Designing a minibinder against YceI

The target was the polyisoprenoid-binding protein YceI from Actinomycetes.

Target sequence: MTAASTLNLTPGVWNIDTAHTAIGFSVRHMMVSKVKGTFKTFSGAITVADQVEDSSVKVTIDVPSVDTGNEQRDGHLRSADFFDLDNHNTIGFASTSIAPKGDDWVVTGDLTINGITKPVELKTEFGGVAGETAGFEASTEILRSDFGIKFQIPMEDGGVVVGDKVTITLDVEAHPAKVEANA

Starting binder sequence: SQEKLFRAFADPDGPMGWFFEDVAAEDPRLRPVWERVKAGGHSEAEKRALFDEYMRLHRERVREVEAQ

All structures and outcomes described here are a model's predictions, plausible but untested by experiment.

The first step changed binder Asp22 to Lys in helix 2 and Met55 to Leu in helix 4. Asp22 had rested against target His29 and formed a salt bridge with Arg73, while Met55 had touched target Met155. The modelled interface improved, and this design became the running best. Lys22 gave up the salt bridge but lay along target His29 and Val35, hydrogen bonding to Ser33 and the backbone of Lys34. Leu55 only grazed target Met155. Lysine's longer reach to the target strand may explain the gain, although the two mutations were not tested separately.

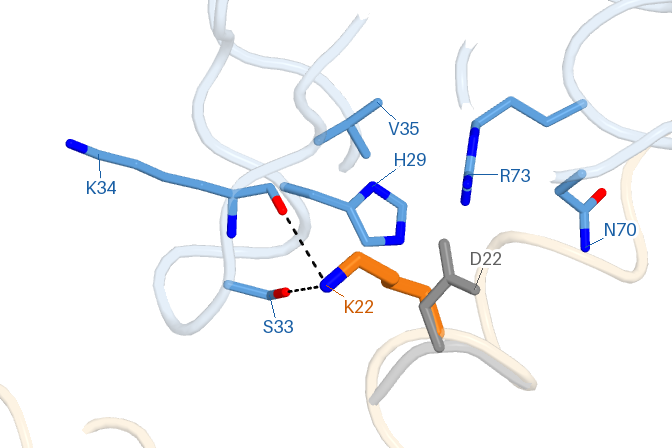
Binder Asp22 to Lys, with the old side chain in gray, the new one in orange and target residues including His29, Ser33, Lys34 and Arg73 in blue. Each close-up shows one of several predicted models, with close polar atoms joined by dashes; the discussion ignores those that don't recur across predictions.

The second step combined Trp18 to Asn with Lys22 to Leu, both in binder helix 2. Trp18 had contacted target His29, Val35, Gln72 and Arg73, with hydrogen bonds to His76 and, through its own backbone, to Gln72. Lys22 had bonded to the target strand. Predicted affinity was far lower. Asn18 engaged only target Arg73, Leu22 touched His29 and Ser33 without hydrogen bonding, and binder Phe19 lost its backbone bond to target His29. New packing nearby apparently could not replace the broad indole ring and the lysine amine.

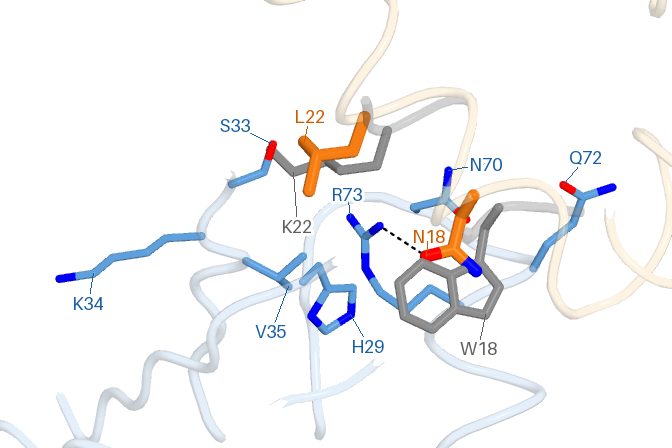
Trp18 to Asn and Lys22 to Leu, near target His29, Ser33, Gln72 and Arg73.

Next came Phe19 to Tyr, Val23 to Gln and Glu26 to Ser, along the same helix. Phe19 had sat among target His29, His76, Phe151 and Val161, Val23 had touched target Met30 and Val32, and Glu26 had hydrogen bonded to target Ser33. The variant ranked far worse than the running best and could not be placed reliably on the target. Adding polar groups to largely nonpolar contacts may have been costly, as may shortening residue 26.

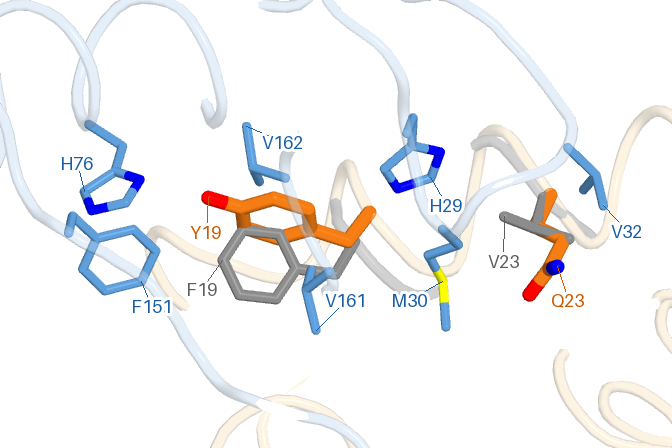
Phe19 to Tyr and Val23 to Gln, with target His29, Met30, Val32, His76 and Phe151.

The fourth step changed Gln2 to Glu, Leu5 to Met and Lys22 to Ala. Near the binder's N terminus, Gln2 had bonded to the backbone of target Pro154 and touched Met155 and Glu156. Leu5, in helix 1, had leaned on target Ile153 and Met155, and Lys22 had held target Ser33 and Lys34. This design was predicted to bind much worse, with no dependable binding geometry. Alanine cannot make lysine's side-chain hydrogen bonds, and glutamate cannot donate one to a backbone carbonyl, so either loss could have contributed.

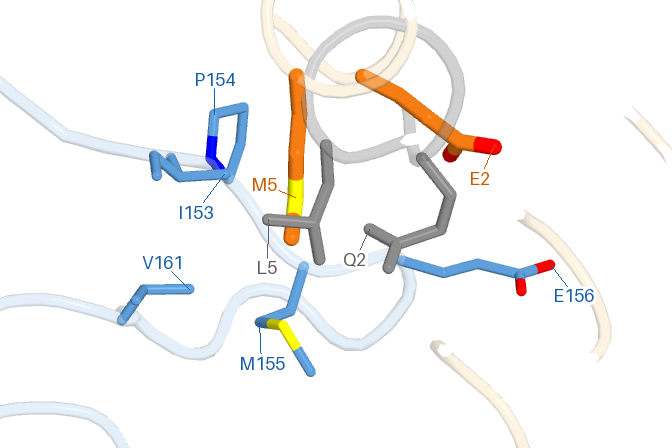
Leu5 to Met and Gln2 to Glu, beside target Ile153, Pro154, Met155 and Glu156.

Pro15 to Lys, Trp18 to Asp and Arg61 to Phe followed. Pro15, in the binder loop before helix 2, had brushed target Gln72 and His76, beside the broad patch covered by Trp18. Arg61, in helix 4, had rested on target Val32. The modelled interface deteriorated sharply, and no clear pose emerged. Replacing the large indole with a small charged group was a plausible cause, though the other mutations could have shared the blame.

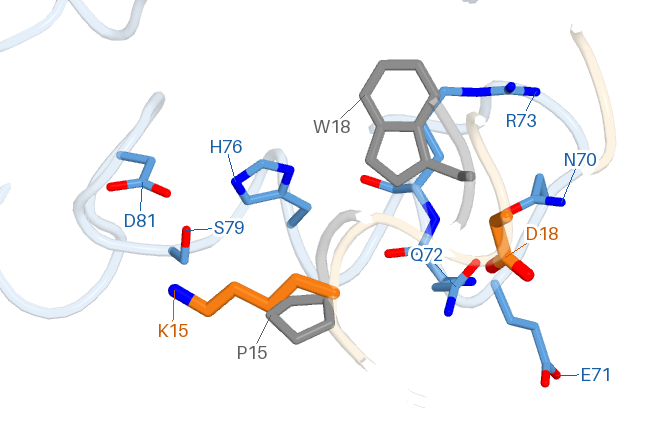
Trp18 to Asp and Pro15 to Lys, laid onto the earlier design's pose, with target Gln72, Arg73 and His76.

The sixth step changed Pro15 to Ser and Arg61 to Leu, again altering the light contact with target Gln72 and His76 and the packing against Val32. It ranked far below the running best. Ser15 settled against target His76 and Leu61 still met Val32, so the local contacts offered little explanation. Elsewhere, binder Lys22 and Glu26 lost their hydrogen bonds to target Ser33, and binder Arg59 left target Asp157, suggesting a shift in how the binder sat.

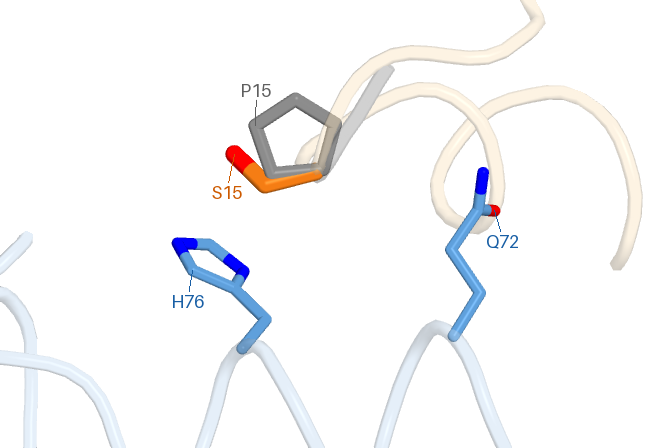
Pro15 to Ser, next to target Gln72 and His76.

The seventh step paired Asp13 to Asn with Trp18 to Phe. The backbone of loop residue Asp13 had bonded to target Gln72, while Trp18 had stretched from target His29 and Val35 to the helix carrying His76. Predicted affinity fell steeply. Asn13 kept its bond and Phe18 retained much of the packing, but the smaller ring neither reached target Val35 nor hydrogen bonded to His76. Binder Gln2, Pro12 and Phe19 also lost hydrogen bonds. Tryptophan's size and ring NH may therefore matter beyond its aromatic character, though the loop mutation prevented a clean comparison.

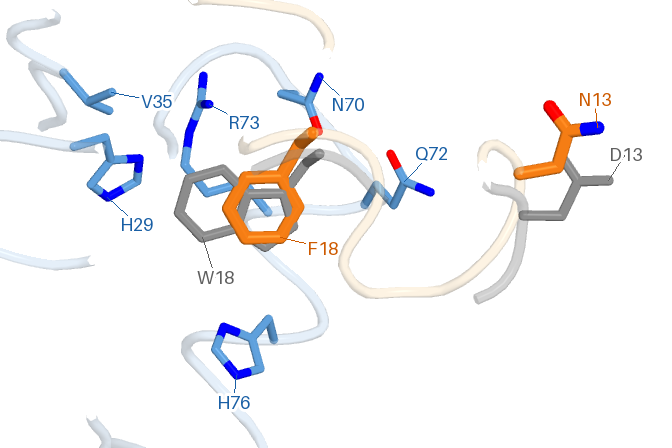
Trp18 to Phe and Asp13 to Asn, with target His29, Val35, Gln72 and His76.

Then came Gln2 to Trp, Lys4 to Met and Gly17 to Asn. Gln2 had bonded to the target loop at Pro154, Lys4 in helix 1 had touched target Ile153, and Gly17 in helix 2 had just reached target Gln72. The variant was predicted to bind far worse, and its placement was uncertain. Losing the glutamine amide or crowding the space beside residue 17 might have been responsible.

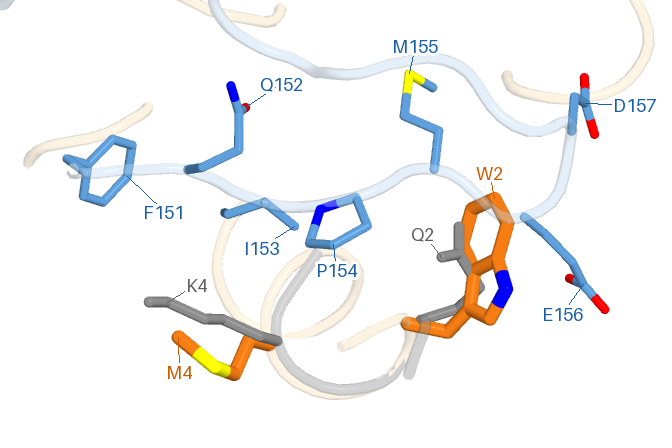
Gln2 to Trp and Lys4 to Met, laid onto the earlier design's pose, along target Phe151 through Asp157.

The ninth step changed Met16 to Gln and Phe20 to Asn in binder helix 2. Met16 had contacted target His76 and Phe151, and Phe20 had lain against target Met30. The design ranked much worse, with no trustworthy pose. Both mutations exchanged hydrophobic side chains for amides, which could have weakened the interface or the binder's own fold. This step alone could not distinguish their effects.

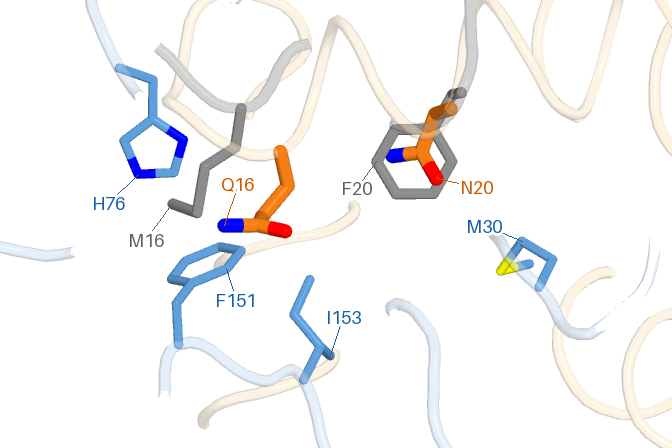
Met16 to Gln and Phe20 to Asn, near target Met30, His76, Phe151 and Ile153.

In the tenth step, Pro15 to Glu accompanied His58 to Asn. Pro15 had only skimmed the target, whereas His58 in helix 4 had bonded to the backbone of target Met30 and nestled against Met30 and Met155. The modelled interface deteriorated badly, leaving the binder's position unresolved. Asparagine may have been too small to provide both the bond and the packing of the histidine ring, though the new loop charge could also have mattered.

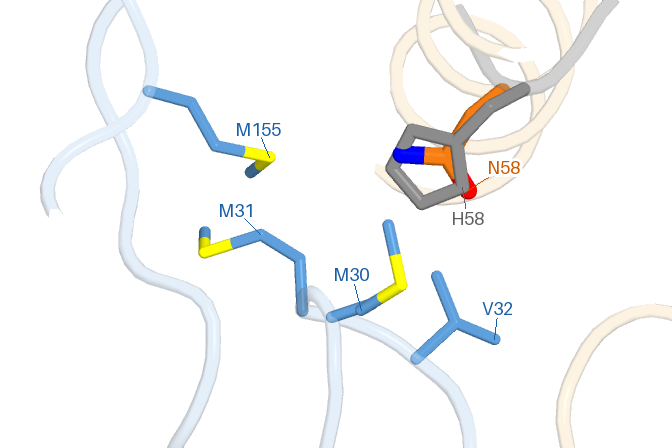
His58 to Asn, among target Met30, Met31, Val32 and Met155.

Lys22 to Gln and Val23 to Tyr were tried next. These binder neighbors had respectively bonded to target Ser33 and Lys34 and contacted target Met30 and Val32. Predicted affinity was much lower, and the model found no convincing arrangement. Glutamine lacks lysine's reach and charge, and tyrosine was perhaps too bulky for the space valine occupied.

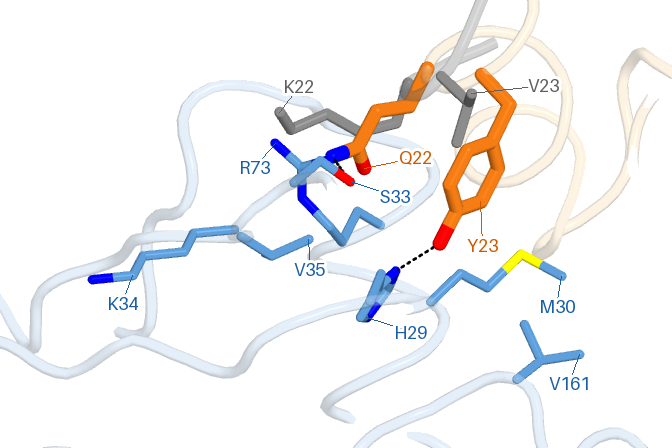
Lys22 to Gln and Val23 to Tyr, with target His29, Met30, Ser33 and Lys34.

The twelfth step changed Gly17 to Ala, Lys22 to Asp and Glu26 to Leu. Gly17 had grazed target Gln72, and both Lys22 and Glu26 had hydrogen bonded to target Ser33. The result ranked far worse. Asp22 recovered its salt bridge with target Arg73, but neither it nor Leu26 bonded to the strand. Ala17 added no appreciable contact, and the backbones of binder Pro12 and Asp13 released target Gln72. The salt bridge seemed insufficient to offset these losses.

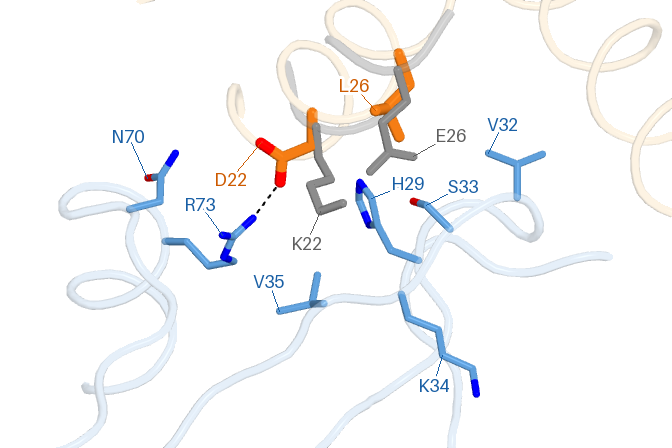
Lys22 to Asp and Glu26 to Leu, beside target His29, Ser33, Lys34 and Arg73.

The thirteenth step changed Gly14 to Thr, Pro15 to Asn and Met16 to Gln, where the binder loop enters helix 2. Gly14 had made a backbone hydrogen bond to target Gln72, Pro15 had brushed target Gln72 and His76, and Met16 had touched target His76 and Phe151. This design was predicted to bind better and became the running best, carrying all three mutations forward.

Asn15 now lay against target Gln72, Gln16 kept the His76 contact, and binder Phe19 gained target Ile153. However, Thr14 made no steady contact, the loop's backbone bonds to target Gln72 disappeared, and binder Trp18 left target Val35. The contacts did not readily explain the gain, although a rearranged loop might have seated helix 2 better. Since Met16 to Gln was tolerated here, Phe20 to Asn became the likelier culprit in the ninth step, allowing for the different loop.

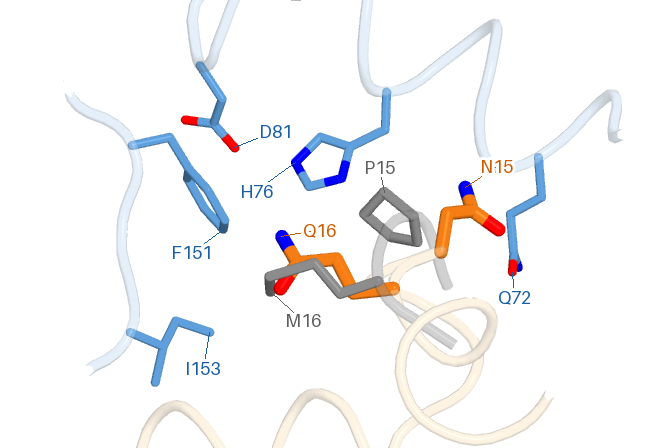
Met16 to Gln and Pro15 to Asn, with target Gln72, His76, Phe151 and Ile153.

On that background came Leu5 to Tyr and Glu26 to Asp. Leu5 had contacted target Ile153 and Met155, and Glu26 had bonded to target Ser33. The modelled interface deteriorated greatly, and no reliable pose remained. Tyrosine may have crowded the target loop, while the shorter aspartate may have fallen short of the serine despite keeping the charge.

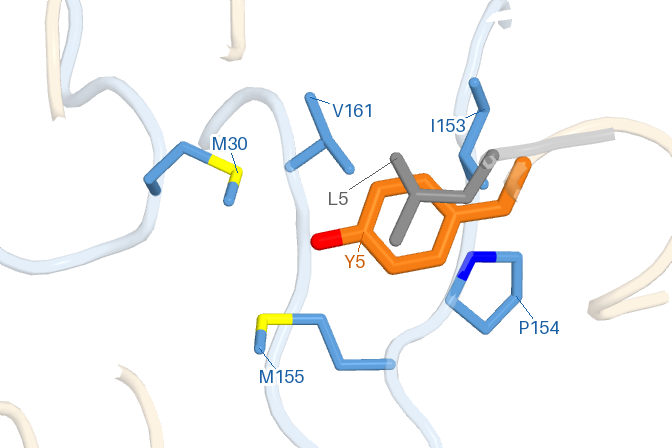
Leu5 to Tyr, near target Met30, Ile153, Pro154 and Met155.

The fifteenth step combined Asn15 to Pro, Lys22 to Asp and His58 to Leu. Asn15 had touched target Gln72, Lys22 had bonded to target Ser33 and Lys34, and His58 had bonded to the target's Met30 backbone. Predicted affinity dropped far below that of the running best. Pro15 met target His76 and Asp22 again paired with target Arg73, but Leu58 made only glancing contacts. Binder Trp18 also lost target Gln72, and Phe19 lost its packing against target His29. A weaker hold on the target segment from His29 to Lys34 was a likely contributor.

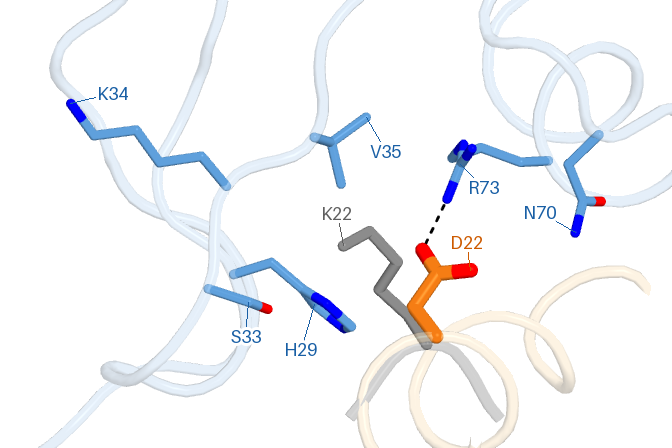
Lys22 to Asp, with target His29, Ser33, Lys34 and Arg73.

The sixteenth step changed Leu5 to Val and Arg59 to His. Leu5 had rested on target Ile153 and Met155, and Arg59 in helix 4 had lain against target Asp157. The variant ranked far worse and could not be positioned with confidence. Both replacements were shorter and may have failed to reach the target loop, with histidine also giving up most of the positive charge beside the aspartate.

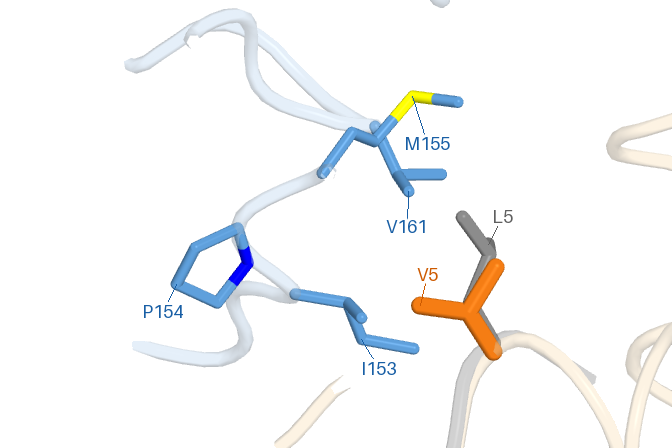
Leu5 to Val, beside target Ile153, Pro154, Met155 and Val161.

The best design overall came from the thirteenth step and carried Gly14 to Thr, Pro15 to Asn, Met16 to Gln, Asp22 to Lys and Met55 to Leu. It ranked far better than the start, and its interface was predicted with confidence.

Final binder sequence: SQEKLFRAFADPDTNQGWFFEKVAAEDPRLRPVWERVKAGGHSEAEKRALFDEYLRLHRERVREVEAQ

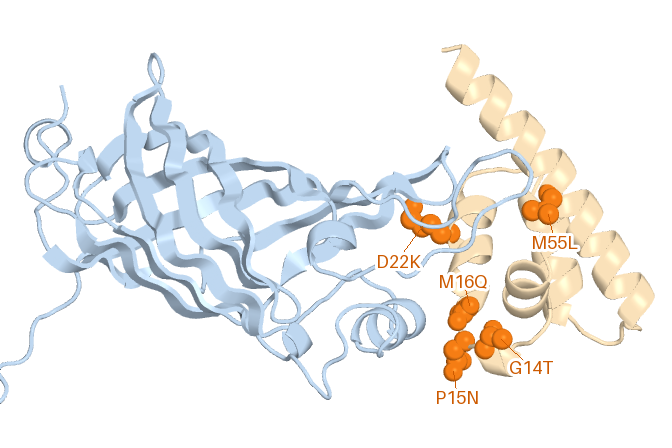
The whole final complex, with the target in pale blue, the binder in pale orange and side chains that differ from the start as orange spheres.

Taken together, the predictions favored a binder whose helix 2 presented tryptophan at 18 and phenylalanine at 19 around target His29 and His76, with nonpolar Phe20 and compact Val23 against target Met30. They favored long polar side chains, Lys22 and Glu26, for hydrogen bonding to the target strand at Ser33. In helix 4, binder His58 supplied both packing and a hydrogen bond at target Met30, while Arg61, Val62 and Val65 covered target Val32. Binder Gln2, Lys4, Leu5 and Arg59 held the target loop from Ile153 to Asp157. Binder positions 14 to 16 accepted polar residues as the combination Thr, Asn and Gln.

The predictions argued against shrinking binder residues 18, 22 or 26, adding polarity at 19, 20 or 23, and replacing Gln2, Leu5 or His58, even conservatively. Because every step combined mutations, these preferences remained inferences, but the pattern favored keeping broad aromatic packing together with side chains long enough to hydrogen bond to the target's strand and loops.